The starting design is a 71-residue minibinder that rests two helices against a recombinase family protein from Runella, possibly a single domain of it.

Target: MRIVGFTREISEPFEKSAIQAITDEIVIGGSGDLEKTVESLQAGDSLVIYKLFRLGNHLSIINRNVRLVIDKGIILKSLTEGIDSSTPDGKRQIELITHLALQTTEESVRSLTQGRKAAVEKGVKLGPQKGTLYKFQDIAEQVYQMYLTKQHTMEEIRTHFGIGSRGTVYKIIKLFENPPGDGG

Starting design: MKEEKIKKAEEIRDKALKKIIKKYKPELKKLMKNPKDYSSEAEEDLVSKAFGRVNNIDRKVNKMIEEIEKQ

Computed backbone of the complex, before any changes:
Amino acid sequence: MRIVGFTREISEPFEKSAIQAITDEIVIGGSGDLEKTVESLQAGDSLVIYKLFRLGNHLSIINRNVRLVIDKGIILKSLTEGIDSSTPDGKRQIELITHLALQTTEESVRSLTQGRKAAVEKGVKLGPQKGTLYKFQDIAEQVYQMYLTKQHTMEEIRTHFGIGSRGTVYKIIKLFENPPGDGG
Amino acid sequence: MKEEKIKKAEEIRDKALKKIIKKYKPELKKLMKNPKDYSSEAEEDLVSKAFGRVNNIDRKVNKMIEEIEKQ
């Protein structure tokens, strides 16, 4: 059973030593290193982090990463919140993350996806491997926040998130400004 | 009898958890819609407060259930 700590290059005082009290195997890095770490772990292994916001800078991203960890059977421990996903209390804390995440973004993307599913069933080829806005639902909030700073062009945003066209960036932004189901 | 008491303790937890979600979810949504007020730190502060309250409720209800099971 592996126990792997993950932390960022910039961390709080005593963060690394708090993790070191649990495991000597610590990965220091960014989102790519987190992704690789989760890929290397197996069901029954543990991922130890100092706080939830080491999994992302937005609750929607944190929720996505928590889901990836939990769905793979990896035990998540987050020290400052006292989360241990192997316990009933920890399972409720994980559920809380999901409920507090901005469900409006997920519902908006789901509504668009269901409309596209109906079009696909009528013979329009929108393959699941390319799911239009569903593919971007995990980053859509970050795209919108970057846009709101007014410090970046659409091309800079497109390039930063690896999106294929500026039109897609614009669609994501419009989705946040006029979410389906909000109507008003 | 024990089963009924435990069920009522779980209902207290469920109601409290729903109240916490109802309190903090609109605050988080409001924060995301007001870019002048948004920061990752502000979002984290709200989330930390919600987790603190959940942990307090879980601690209290878990103790209630433990006392019931000892009867």
């Amino acid at each position: 059973m592996r126990i792997v700590g993950f932390t960022r290059e910039i961390s709080e005082p005593f963060e690394k030593s708090a993790i070191q009290a649990i495991t000597d195997e610590i990965v220091i890095g960014g989102s790519g290193d987190l992704e690789k770490t989760v890929e290397s772990l197996q069901a029954g292994d543990s991922l130890v982090i100092y706080k939830l916001f080491r999994l992302g800078n937005h609750l929607s991203i944190i929720n996505r990463n928590v889901r990836l960890v939990i769905d793979k059977g990896i035990i998540l421990k987050s020290l400052t919140e006292g989360i241990d996903s192997s316990t009933p209390d920890g399972k409720r804390q994980i559920e809380l993350i999901t409920h507090l995440a901005l469900q409006t973004t997920e519902e908006s993307v789901r509504s668009l996806t269901q409309g596209r599913k109906a079009a696909v069933e009528k013979g329009v080829k929108l393959g699941p491997q390319k799911g239009t806005l569903y593919k971007f639902q995990d980053i859509a909030e970050q795209v919108y926040q970057m846009y709101l700073t007014k410090q970046h062009t659409m091309e800079e945003i497109r390039t930063h998130f690896g999106i294929g066209s500026r039109g897609t960036v614009y669609k994501i932004i419009k989705l946040f400004e006029n979410p389906p189901g909000d109507g008003g | 009898m024990k089963e009924e008491k435990i069920k009522k303790a779980e209902e207290i937890r469920d109601k409290a958890l729903k109240k916490i979600i109802k309190k903090y979810k609109p605050e988080l949504k409001k924060l995301m819609k007001n870019p002048k007020d948004y920061s990752s730190e502000a979002e984290e502060d709200l989330v930390s407060k919600a987790f603190g309250r959940v942990n307090n409720i879980d601690r209290k209800v878990n103790k209630m259930i433990e006392e019931i099971e000892k009867q």

The binder's second helix makes most of the contacts. Its Phe51 sits among the target's Leu52, Ile83, Leu96 and Ile97, with polar contacts on either side, while the first helix lies along the target's Arg92, Leu96, His99 and Leu100. All structures and binding effects described here are computed, and none has been measured.

## Step 1: Phe51

The replacement p.Phe51Tyr adds a hydroxyl to the ring that contacts the target's Leu52, Glu81, Ile83, Gln93, Leu96 and Ile97. It is predicted to be neutral, so Phe51 stays. Tyrosine keeps these neighbours and hydrogen-bonds to the backbone of target Gln93, but that gain may be offset by the cost of burying a polar group.

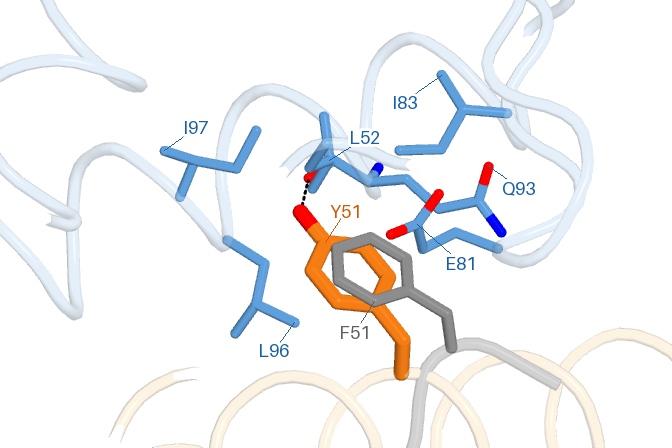
The site of p.Phe51Tyr, with the old side chain gray, the new one orange and target residues, including Leu52, Gln93 and Leu96, blue. Here and below, any dashes link polar atoms that lie close in one sampled model; some don't hold up in repeat predictions, and the text doesn't count them.

## Step 2: Arg13

Binder Arg13 lies against target Arg92 despite their like charges, and p.Arg13Tyr removes its charge. Predicted binding suffers greatly, and arginine is kept. Tyrosine still touches Arg92, but the binder shifts. Arginine may be useful because the target's acidic Asp89 is also nearby.

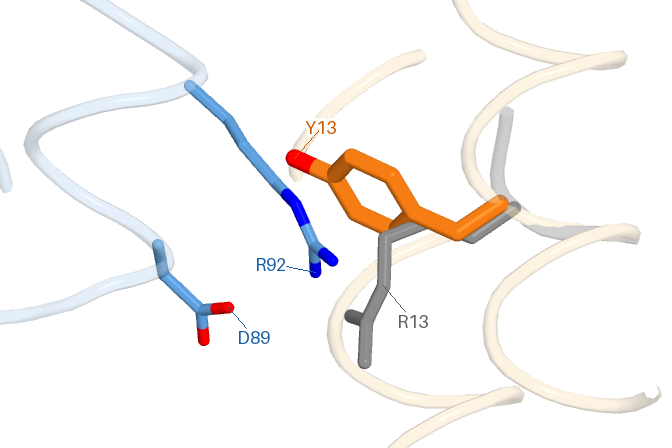
p.Arg13Tyr near target Asp89 and Arg92, with the old binder laid onto the new pose.

## Step 3: Leu17 and Glu44

In p.Leu17Val/p.Glu44Tyr, the leucine only grazes target Arg92, while the glutamate forms a salt bridge with target Lys51 and rests on Phe53. The pair is predicted to be strongly deleterious and is dropped. No reliable pose emerges. Losing the salt bridge is a plausible cause, though the two replacements cannot be separated.

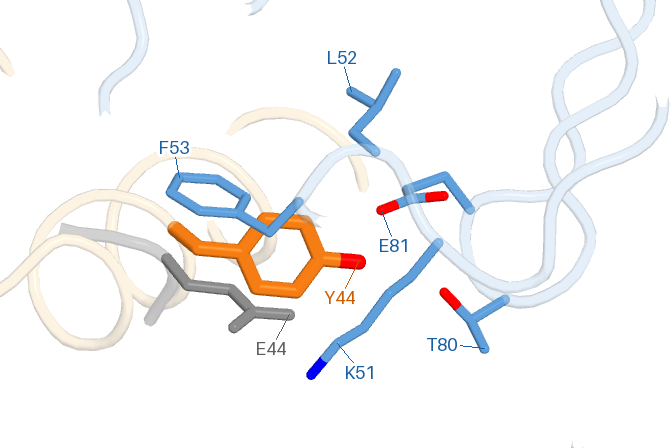
p.Glu44Tyr near target Lys51 and Phe53, with the variant laid onto the earlier design's pose.

## Step 4: Glu44

With p.Glu44Gln, the partner of target Lys51 keeps its shape but loses its charge. This is predicted to impair binding, so glutamate remains. Glutamine still touches target Phe53, but offers Lys51 a hydrogen bond in place of a salt bridge, suggesting that the charge itself matters.

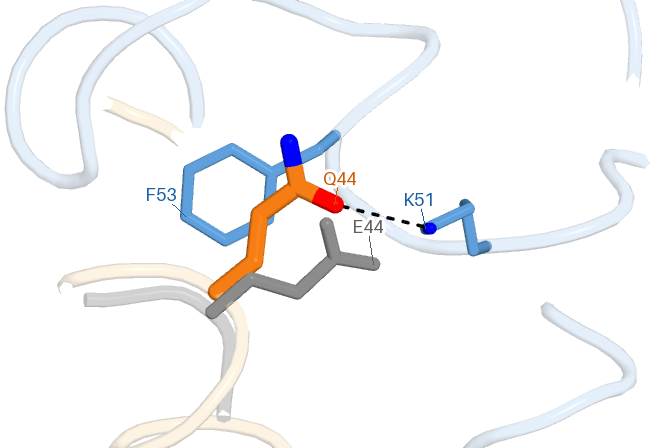
p.Glu44Gln beside target Lys51 and Phe53.

## Step 5: Met32 and Asp58

In p.Met32Phe/p.Asp58Gln, the methionine has no consistent target contact, and the aspartate forms a salt bridge with target Arg92 while sitting close to the like-charged Asp89. The pair is predicted to improve binding and becomes the best design so far.

Phe32 reaches the target's Thr104, Glu107 and Ser108, with a backbone hydrogen bond to Ser111. Gln58 hydrogen-bonds to target Arg92 and lies against Asp89 without a negative charge. Added packing, relieved repulsion or both could explain the gain.

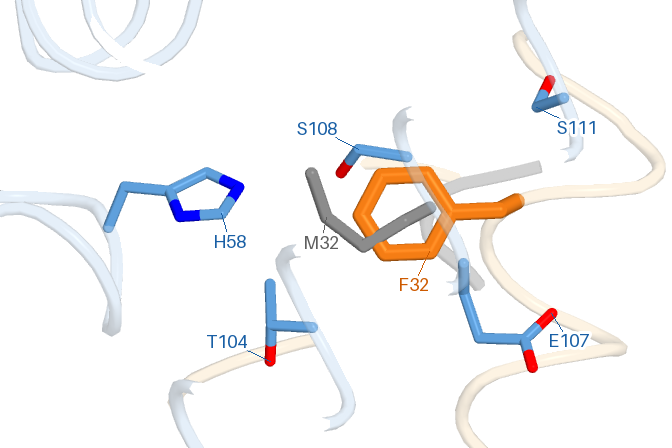
p.Met32Phe near target Thr104, Glu107 and Ser108, with the old binder laid onto the new pose.

## Step 6: Tyr24

Next, p.Tyr24Met exchanges a ring resting on target Leu100 for a flexible chain. The predicted effect is neutral, and Tyr24 is retained. Methionine also touches Leu100, so either nonpolar surface seems adequate.

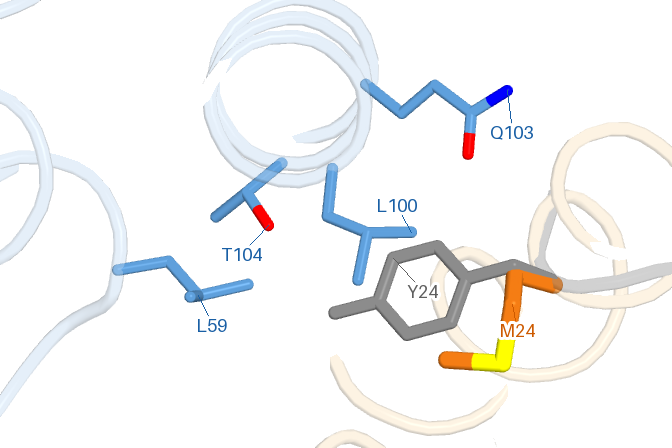
p.Tyr24Met with target Leu59, Leu100, Gln103 and Thr104.

## Step 7: Gln58

The replacement p.Gln58Asn shortens the side chain that touches target Asp89 and hydrogen-bonds to Arg92. It is predicted to be deleterious and is set aside. Asparagine keeps the Asp89 contact but loses Arg92, and the pose moves. The equally short aspartate did engage Arg92, so an uncharged side chain may need glutamine's extra reach.

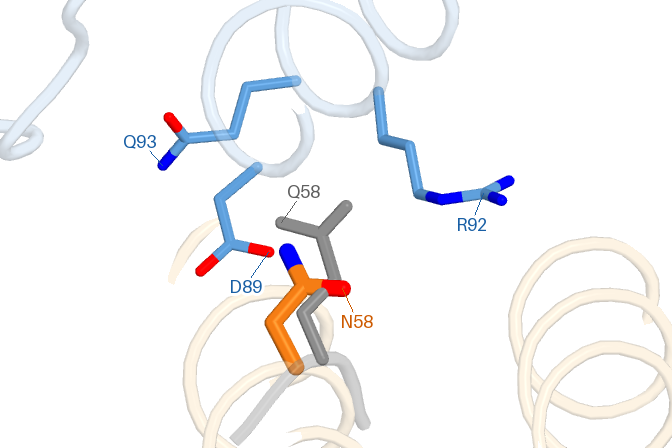
p.Gln58Asn among target Asp89, Arg92 and Gln93.

## Step 8: Lys25

Binder Lys25 has a backbone hydrogen bond with target Gln103, and p.Lys25Pro puts proline in its place. Predicted binding falls sharply, so lysine stays. The variant has no dependable pose. Proline lacks the backbone amide hydrogen that a helix relies on, and probably distorts the binder's first helix.

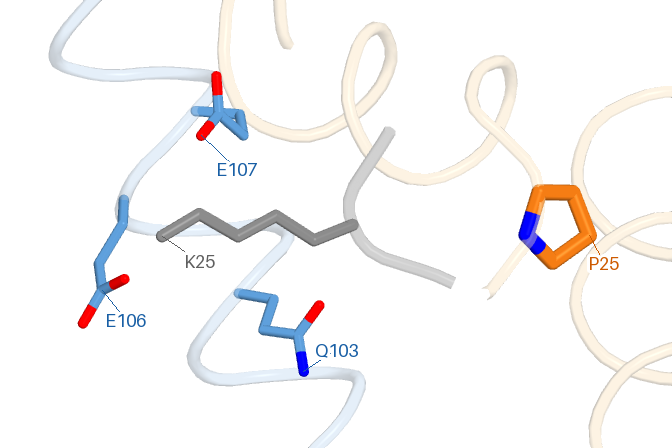
p.Lys25Pro near target Gln103, Glu106 and Glu107, with the variant laid onto the earlier design's pose.

## Step 9: Tyr38 and Glu43

Both residues changed by p.Tyr38His/p.Glu43Lys touch and hydrogen-bond to target His58, and the glutamate also bonds to the backbone of Leu59. The combination is predicted to impair binding severely and is discarded.

The binder shifts, leaving His38 without a stable partner and Lys43 against target Phe53. Lysine's side chain cannot accept hydrogen bonds as glutamate's does, which may contribute, but either replacement could be responsible.

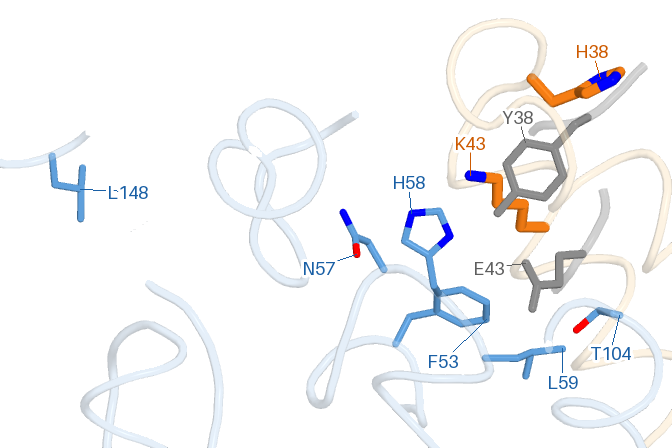
p.Tyr38His/p.Glu43Lys around target Phe53, Asn57, His58 and Leu59.

## Step 10: Ser40

Binder Ser40 hydrogen-bonds to the backbone of target Asn57, and p.Ser40Val makes it nonpolar. The change is predicted to be beneficial and joins Phe32 and Gln58 in the best design so far. Valine gives up the bond but nestles against the target's Phe53 and Asn57. Covering the aromatic ring is probably worth more than a hydrogen bond that water can also supply.

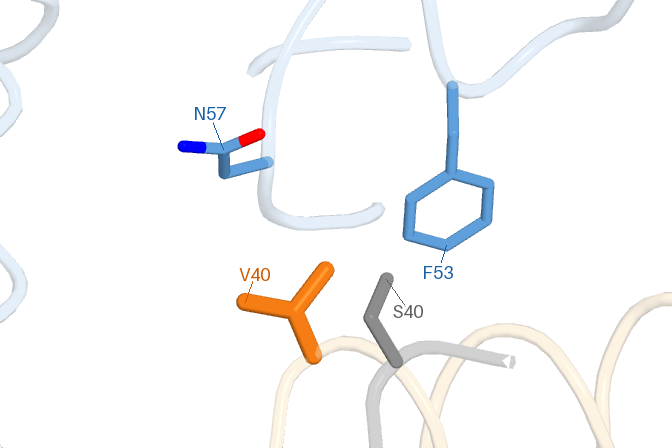
p.Ser40Val beside target Phe53 and Asn57.

## Step 11: Tyr38 and Glu44

The pair p.Tyr38Arg/p.Glu44Lys alters a tyrosine that now only brushes target Asn57, and the glutamate paired with target Lys51. A large loss of binding is predicted, and neither is adopted.

In the shifted pose, Arg38 forms a salt bridge with target Glu141, while Lys44 retains only target Phe53. Repulsion from target Lys51 would fit step 4, although Arg38 may share the blame.

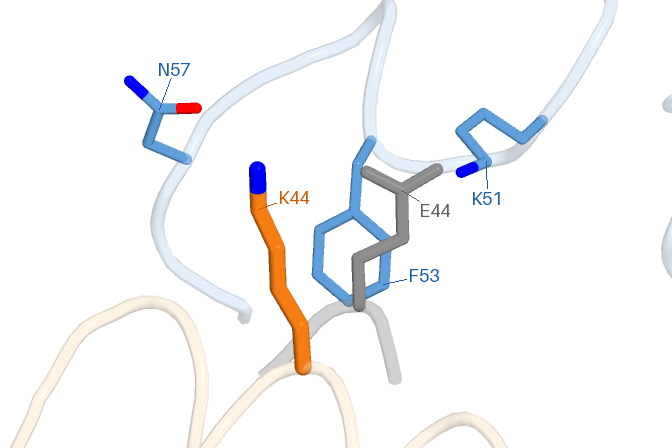
p.Glu44Lys with target Lys51, Phe53 and Asn57.

## Step 12: Pro35

Here p.Pro35Glu changes a binder loop residue with no lasting target contact. The replacement is predicted to be neutral and is not carried forward. Glutamate touches target Gln114, and binder Tyr38 regains target His58, but these peripheral contacts apparently add little.

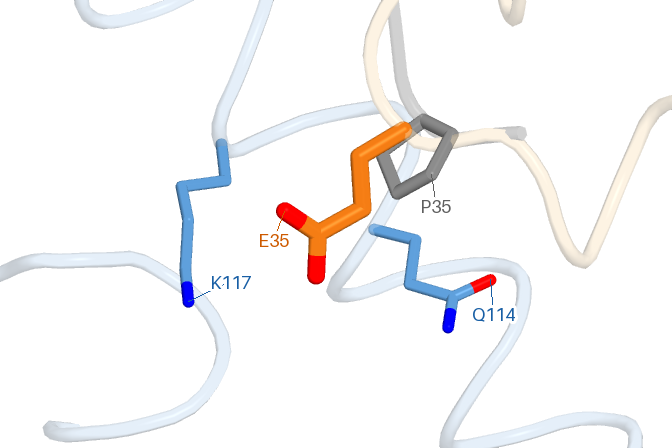
p.Pro35Glu near target Gln114 and Lys117, with the old binder laid onto the new pose.

## Step 13: Val47

The replacement p.Val47Phe enlarges a side chain lying on target Phe53 and Leu59. Binding is predicted to weaken, so valine is kept. The ring also reaches the target's Leu52, Ile97 and Leu100, but the pose changes and binder Leu28 loses Leu100. The extra bulk seems to displace packing elsewhere.

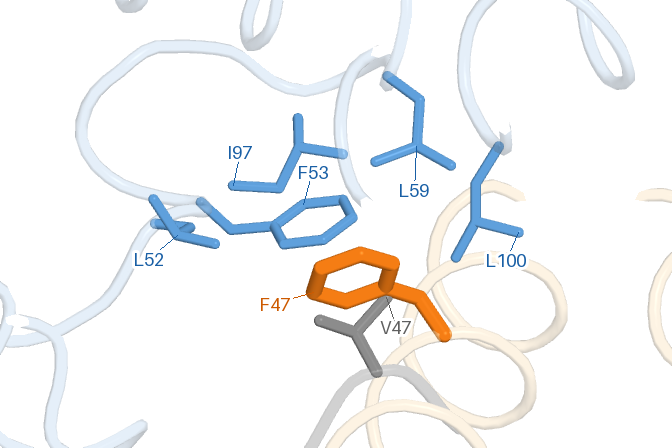
p.Val47Phe among target Leu52, Phe53, Leu59, Ile97 and Leu100.

## Step 14: Glu43

Binder Glu43 touches target Phe53 and hydrogen-bonds to His58 and the Leu59 backbone, and p.Glu43Met makes it nonpolar. This is predicted to be highly deleterious, and glutamate stays. Methionine rests on target Phe53 and Leu59, but the hydrogen bonds vanish and the binder moves. Together with step 9, this suggests that the carboxylate anchors the pose.

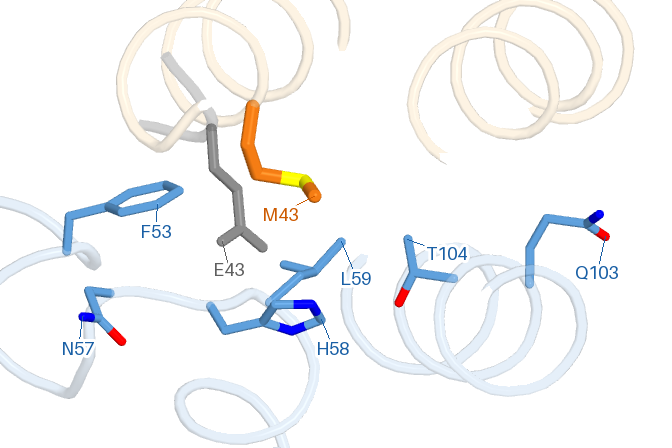
p.Glu43Met near target Phe53, His58 and Leu59.

## Step 15: Ala50

With p.Ala50Phe, a ring replaces a methyl group that scarcely reaches target Leu96 and Leu100. It is predicted to impair binding greatly and is rejected. Phenylalanine contacts Leu100, but the binder shifts, and its Lys25 and Val40 lose target His99 and Asn57, respectively. The gap is probably too small for a ring.

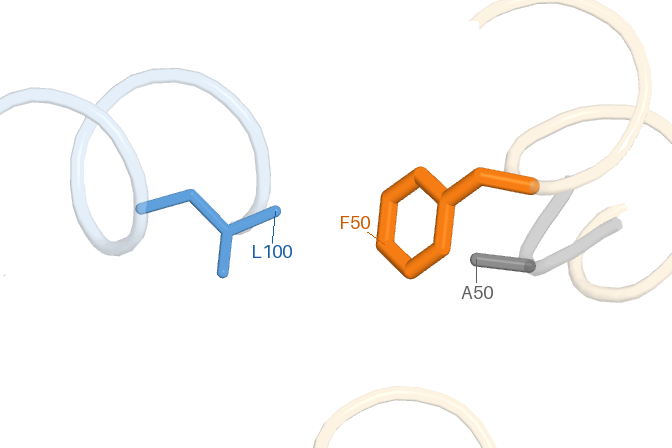
p.Ala50Phe beside target Leu100.

## What the target wants

The best design overall carries p.Met32Phe/p.Ser40Val/p.Asp58Gln and is predicted to bind far better than the starting design, with a confidently modelled interface.

Final design: MKEEKIKKAEEIRDKALKKIIKKYKPELKKLFKNPKDYSVEAEEDLVSKAFGRVNNIQRKVNKMIEEIEKQ

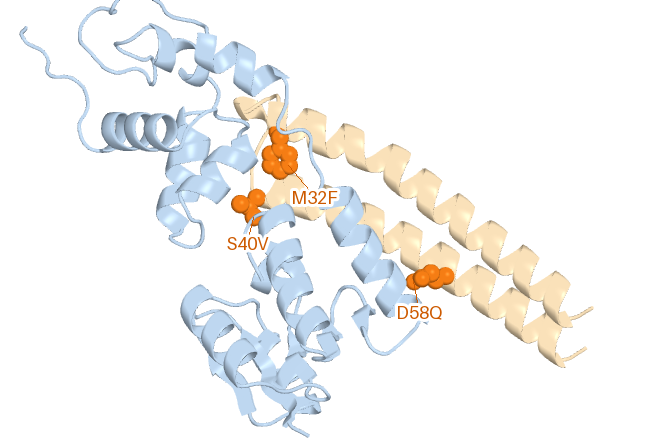
The whole final complex, with the target pale blue, the binder pale orange and side chains that differ from the start as orange spheres.

The predictions favor a hydrophobic centre with an aromatic ring at binder position 51, valine at 40 and 47 against target Phe53, and a small residue at 50. Binder Ile21, Leu28 and Val54, never varied, cover target Leu96 and Leu100.

Around this centre, they favor binder Glu43 for target His58 and the Leu59 backbone, Glu44 for target Lys51, and Arg13 and Gln58 near target Asp89 and Arg92. Binder Phe32 ends up against target His58, though its own contribution is unresolved.

The changes to avoid in the binder, by these predictions, are removing the carboxylate at 43 or 44, and placing tyrosine at 13, asparagine at 58, proline at 25, or bulky rings at 47 and 50.